A binder for this site on a DsrE family protein from Pasteurellaceae had to solve a mixed chemical problem: covering aliphatic side chains on the target's helices while also satisfying the acidic residues and polar loops around them. The structures and binding outcomes described here all came from computation, and none was measured.

Target sequence: MQKILFILNDSPYGGEKTFNGLRFAINLQEDHGKEVDIKLFCFSDSILSGLAGQNPNEGSNVQQLMDILIAQGAEVKLCTSCVKARGLLDAKLIDGVTLGTLDDVSDWTLWADKVISF

Starting minibinder, 66 residues: NEEERRLRRLRTAIRRFEEVAEEGPLSESQRADQKENIRHLLKAAKNAGSEEDYNYAEKVFEKYLQ

Predicted starting complex, target first:
Amino acid sequence: MQKILFILNDSPYGGEKTFNGLRFAINLQEDHGKEVDIKLFCFSDSILSGLAGQNPNEGSNVQQLMDILIAQGAEVKLCTSCVKARGLLDAKLIDGVTLGTLDDVSDWTLWADKVISF
Amino acid sequence: NEEERRLRRLRTAIRRFEEVAEEGPLSESQRADQKENIRHLLKAAKNAGSEEDYNYAEKVFEKYLQ
């Protein structure tokens, strides 16, 4: 069992980093799901990926990618201070997404065999 | 319990794809993304051993083939 922590930092829209990180995590879980245990932690603007009600007029729907990853069994947390700094503490989150702290990401980093940042 | 939560979230994800297909026009690139993304849910349902969820995902996928 490979324990893999994905860390996202970039906005879900206007760039490709979050899109590529989510696609990679999904592909790992899909093709190697018996061999991987994936956790995803979102910092900075990437916390927007965890909000419910995403409906872009153009491009890929990042909420759908998040829904897939969670349905595959990944655990997802958003940085609480990052959410707070953006005035989003009362925002509705995707079902299966929770808030986390630096202690959580520290625990997850020590848990992981590999840490991959986007 | 954990398995039941995963199956419930899988069904929710499939339902959201169905709702997107029904709600409005998608660009050609968005339709391509929908096709790719629903295939992930088909595989997730197969890996979970849920024939019911697989058949549901397959029905939704067919909407994007047409």

In the starting model, the binder's first helix lay along target Gln63, Gln64, Asp67, Ile68, Ile70 and Ala71. Its second helix ran from the target's Pro56–Ser60 loop across Ile68 to Ile26 and Glu30. Each step applied one or more swaps to the best design so far and was judged against it.

Step 1 tried N37R, and the predicted effect was negative. Binder Asn37, in the second helix, had rested against target Ile68. The variant could not be placed with confidence, so it is only an inference that a long, charged side chain fitted poorly beside that hydrophobic residue. The starting design stayed.

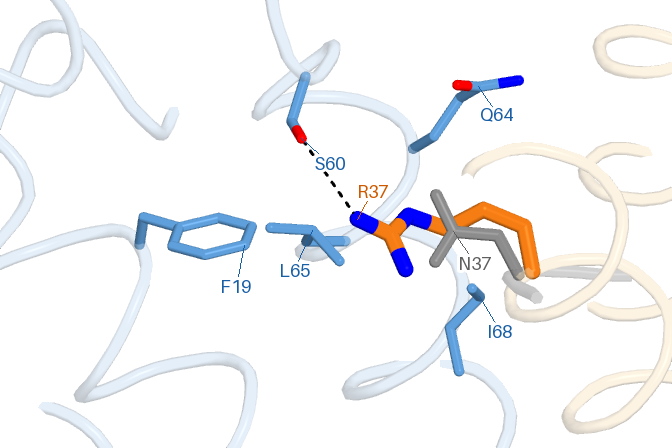
N37R, with the old side chain in gray, the new one in orange, and target Phe19, Ser60, Gln64, Leu65 and Ile68 in blue. Dashes in these pictures mark polar contacts in a single prediction; a bond that most other predictions lack is treated as absent in the text.

In step 2, N47Y was predicted to be neutral and was not kept. Binder Asn47, in the second helix, had only grazed target Glu30, and the tyrosine found no stable partner. Elsewhere, binder Glu23 gained a hydrogen bond to target Asn55, while the losses included the bond from binder Gln34 to target Gln64.

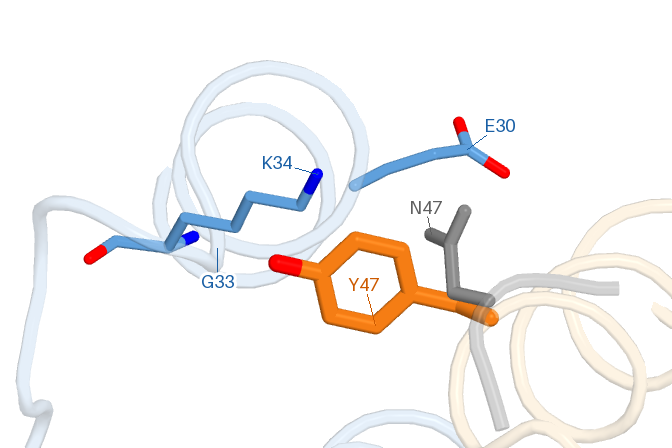
N47Y with target Glu30, Gly33 and Lys34.

Step 3, N37P, had a negative predicted effect and was dropped. Proline only brushed target Leu65 and Ile68, and binder Asp33 shifted from target Ser60 to Gly59. Lacking a backbone NH, proline may have distorted the second helix.

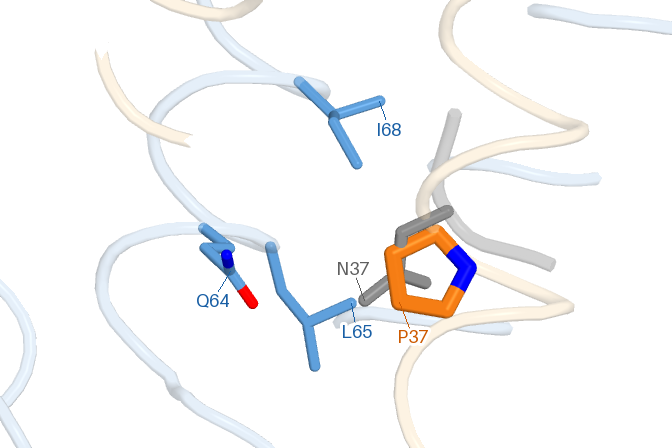
N37P with target Gln64, Leu65 and Ile68.

Step 4 paired R9N with E23Q, for a strongly positive predicted effect. In the binder's first helix, Asn9 lay against target Ile70 as the arginine had, while Gln23 made a hydrogen bond to target Asn55, where the glutamate had had no steady contact. An amide can both donate and accept hydrogen bonds, which may suit an asparagine partner, but neither swap was tested alone. Both were carried forward.

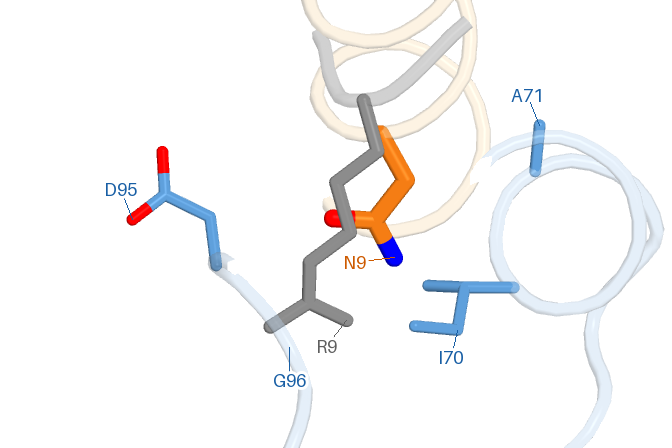
R9N with target Ile70, Ala71, Asp95 and Gly96.

For Q30M with L41I, step 5, the prediction was strongly negative. Binder Gln30, in the second helix, had hydrogen-bonded to the backbone of target Pro56 and Asn57, whereas methionine merely skimmed that loop. Binder Ile41 kept the leucine's contact with target Ile68, though binder Leu10 lost target Ala71. The missing backbone bonds were a plausible cause, and neither swap was kept.

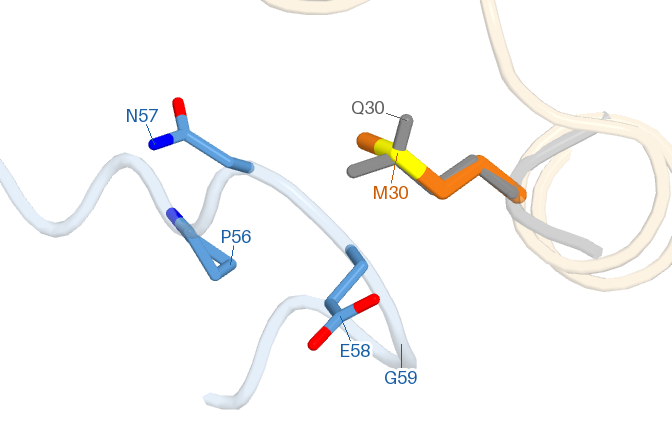
Q30M with target Pro56, Asn57, Glu58 and Gly59.

Step 6 combined Q23F and H40F, and the predicted effect was strongly negative. Binder Phe23 hardly reached target Asn55. Binder Phe40, in the second helix, still covered target Ile26 and Ile68 but could not reproduce the histidine's hydrogen bond to Glu30. Each swap thus took a partner from a polar target residue, and the pair was discarded.

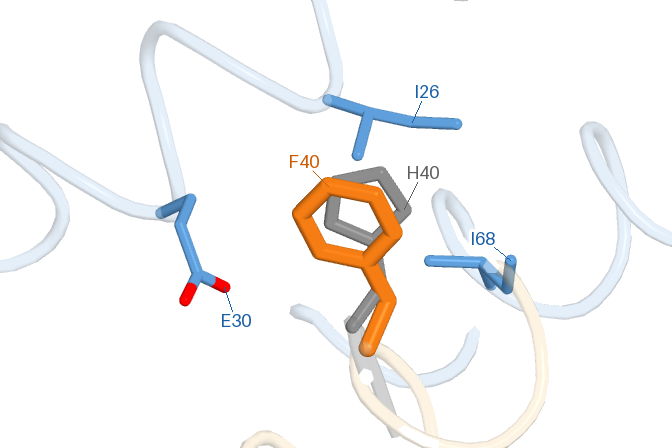
H40F with target Ile26, Glu30 and Ile68.

V20Q and Q34A, in step 7, gave a strongly negative prediction and were dropped. Binder Val20 had sat at the edge of target Asn61 and Gln64, and binder Gln34 had hydrogen-bonded to Gln64. Alanine cannot make that bond, but without a reliable model of the complex the cause remained open.

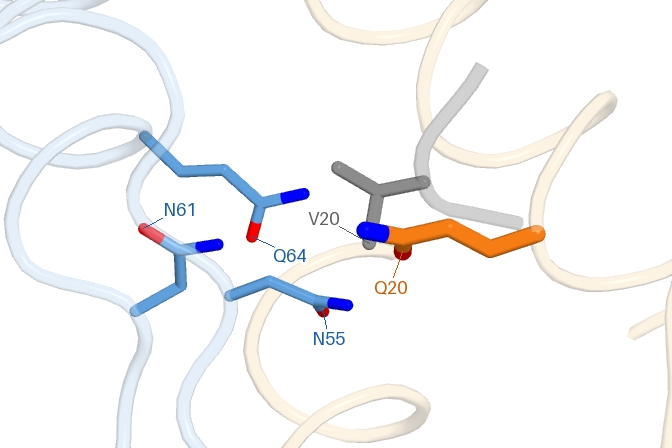
V20Q with target Asn55, Asn61 and Gln64.

Step 8 tested Q23F alone, with a negative predicted effect. The hydrogen bond to target Asn55 disappeared again, and binder Leu41 came away from target Ile68. This supported a role for the amide of binder Gln23, which stayed. Since the penalty was smaller than in step 6, H40F had probably added a cost of its own there.

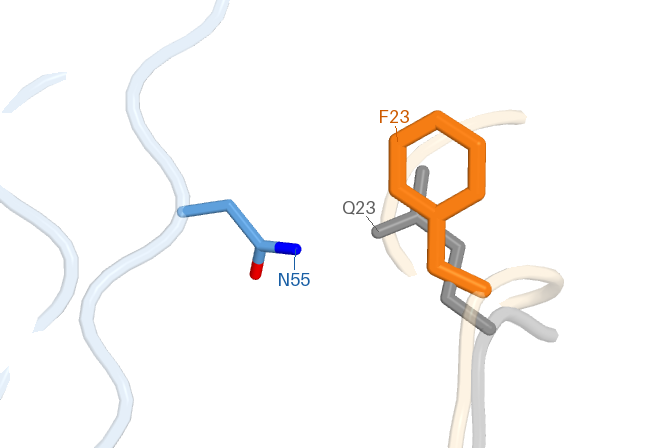
Q23F with target Asn55.

In step 9, L41I with K43R came out negative in the prediction. Binder Arg43 formed salt bridges with target Glu30 and Asp31, and binder Ile41 still met target Ile68. However, binder Leu10 lost target Ala71, and binder Gln30 lost its bond to target Pro56. The β-branched isoleucine, less favorable in a helix than leucine, may have unsettled the packing, though it was never tested alone. Both swaps were set aside.

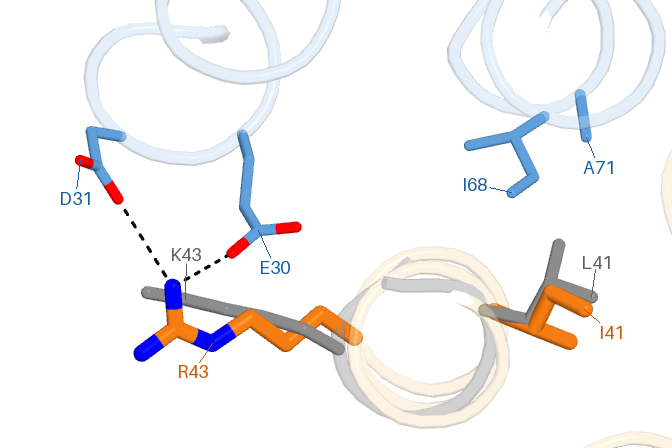
K43R and L41I with target Glu30, Asp31, Ile68 and Ala71.

Step 10 made L10D and D33E, whose joint predicted effect was strongly negative. Binder Glu33 preserved the aspartate's hydrogen bond and packing with target Ser60, whereas binder Asp10 scarcely reached target Ala71, which the leucine had covered. Replacing a hydrophobic contact with a short, charged group seemed the likelier cause. Neither swap was retained.

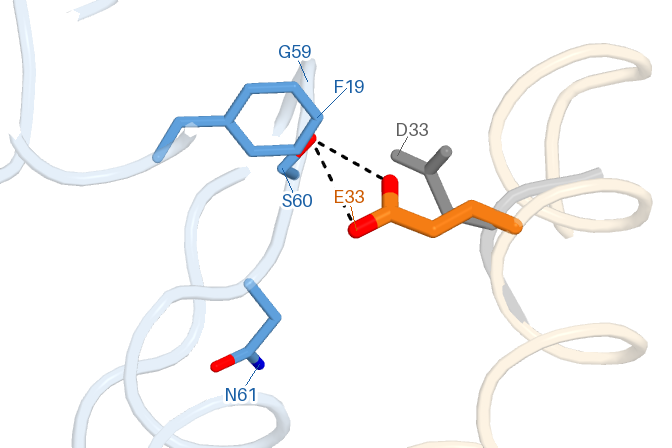
D33E with target Phe19, Gly59, Ser60 and Asn61.

With S29W in step 11, the predicted effect was strongly negative. Binder Ser29, early in the second helix, had made no lasting contact, while tryptophan lay against target Gly59 and Ser60. The added contacts did not explain the result, and serine stayed.

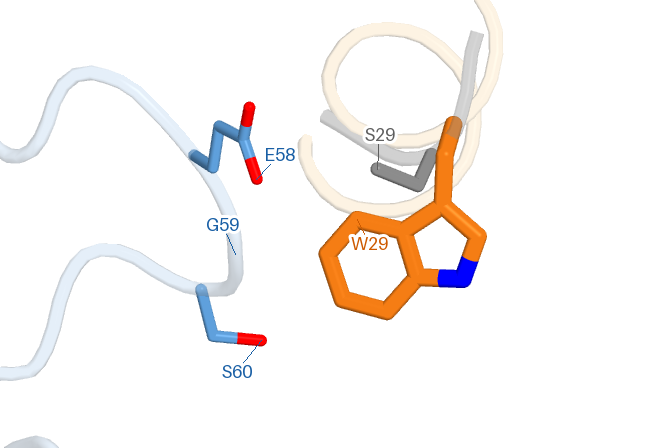
S29W with target Glu58, Gly59 and Ser60.

Step 12, N9Y, had a positive predicted effect. Binder Tyr9 kept the contact with target Ile70 and extended to Asp95 and Gly96, while binder Arg8 gained a salt bridge to target Asp95. The broad ring probably spanned the target's helix and neighboring loop better than asparagine could. This variant became the best design so far.

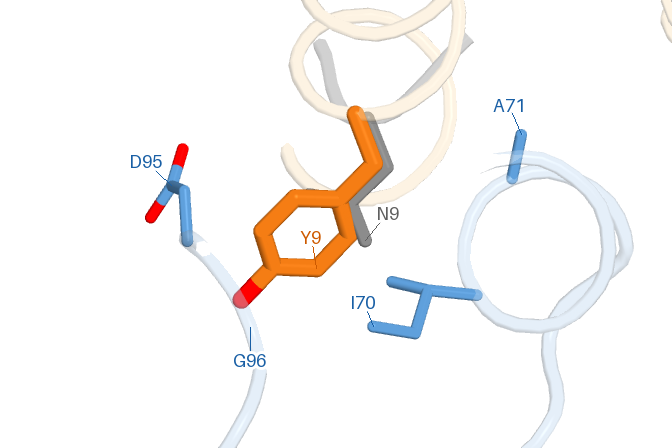
N9Y with target Ile70, Ala71, Asp95 and Gly96.

R8N, in step 13, was neutral in the prediction. Binder Asn8 gave up the salt bridge to target Asp95 and made nothing stable in its place. That suggested the previous gain had owed more to the tyrosine's packing than to the charge pair. The arginine remained.

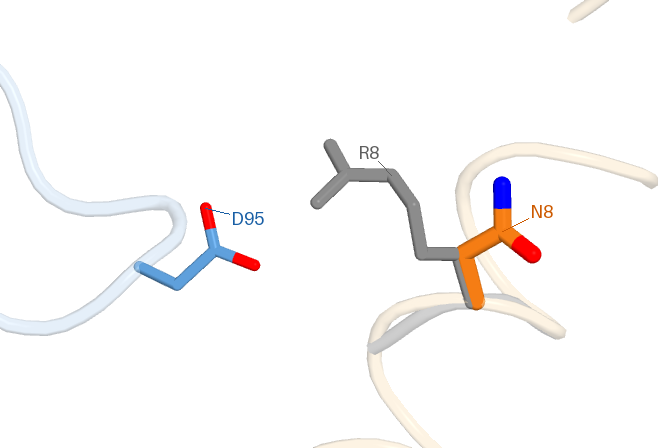
R8N with target Asp95.

Step 14 introduced K43Y, and its predicted effect was strongly negative. Binder Lys43, in the second helix, had lain against target Glu30 and formed a salt bridge with it. The variant had no trustworthy placement, but loss of the positive charge beside this acid was a reasonable explanation. Lysine was kept.

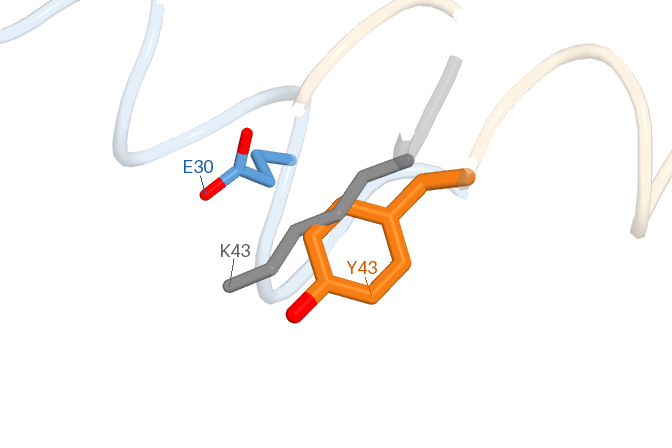
K43Y, laid onto the earlier design's pose, with target Glu30.

For N37L, step 15, the predicted effect was negative. Binder Asn37 had by now acquired a hydrogen bond to target Gln64, and leucine traded it for wider packing over Gln64, Leu65 and Ile68. Together with the arginine and proline results, this suggested that a compact polar side chain suited the position, and asparagine stayed.

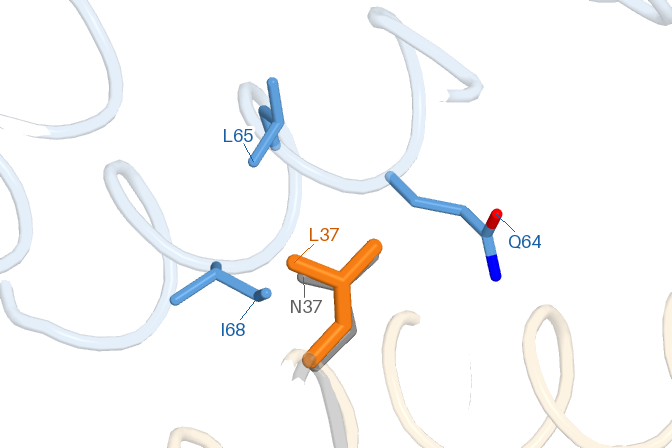
N37L with target Gln64, Leu65 and Ile68.

In step 16, Q30E gave a strongly negative prediction and was discarded. Binder Gln30 had hydrogen-bonded to the backbone of target Asn57, which glutamate only grazed, and binder Asn37 also lost its bond to target Gln64. Neither glutamate nor the earlier methionine can donate a side-chain hydrogen bond, so the loop probably needed a donor for its backbone carbonyls.

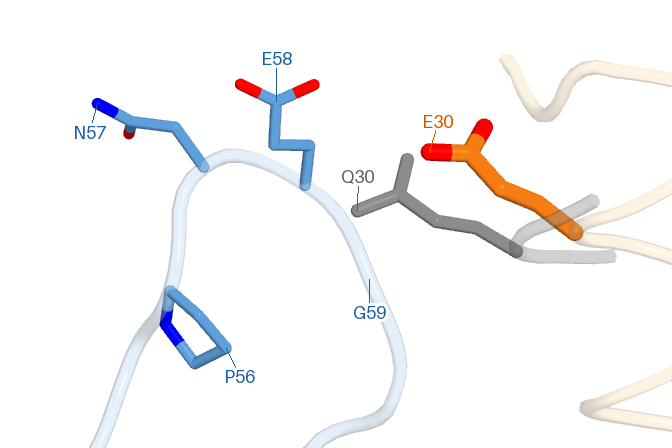
Q30E with target Pro56, Asn57, Glu58 and Gly59.

Step 17 brought together R16F, D33E and N47K, with a positive predicted effect. In the first helix, binder Phe16 exchanged a salt bridge with target Asp67 for packing against Gln63 and Gln64. Binder Glu33 held on to target Ser60, and binder Lys47 hydrogen-bonded to the backbone of target Glu30. Elsewhere, binder Thr12 bonded to target Asp95 and binder Phe17 met target Ile68, while binder Asn37 lost its contacts. No single swap could take the credit, although the presence of D33E here added to the suspicion against L10D in step 10. All three were carried forward.

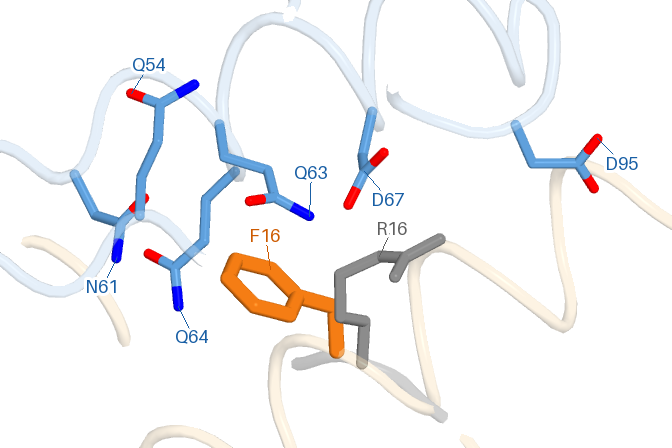
R16F with target Gln54, Asn61, Gln63, Gln64, Asp67 and Asp95.

That variant was the best overall. It differed from the start by R9Y, R16F, E23Q, D33E and N47K, with a strongly positive combined predicted effect and a confidently modelled interface.

Final sequence: NEEERRLRYLRTAIRFFEEVAEQGPLSESQRAEQKENIRHLLKAAKKAGSEEDYNYAEKVFEKYLQ

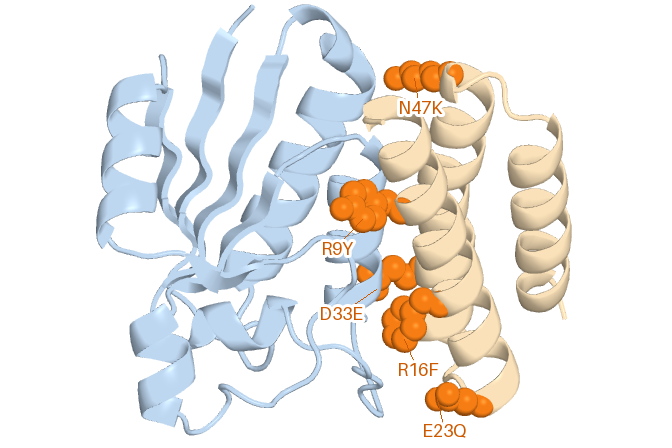
The whole final complex, with the target in pale blue, the binder in pale orange and the side chains that differ from the start as orange spheres.

The predictions favored a binder that combined nonpolar packing on the target's helices with specific polar partners around them. For packing, that meant an aromatic ring at binder position 9 spanning target Ile70, Asp95 and Gly96, and leucines at binder positions 10 and 41 against target Ala71 and Ile68. The best design also set binder Phe16 and Phe17 over target Gln63, Gln64 and Ile68, though their separate contributions were untested.

Among the polar positions, single swaps supported binder Gln30 as a donor to the target's loop backbone, binder Gln23 facing target Asn55, binder Lys43 beside target Glu30, and a compact asparagine at binder position 37. Combined swaps gave less direct support for binder His40 at target Glu30 and binder Gln34 at target Gln64, while either acid at binder position 33 reached target Ser60. The predictions disfavored replacing the glutamines, histidine or Lys43 with hydrophobic or aromatic groups that lost their polar contacts. They also disfavored, on the binder, an acid at position 30 and probably at 10, tryptophan at 29, and arginine, proline or leucine at 37. Extra contact or an extra salt bridge was not in itself enough to improve predicted binding.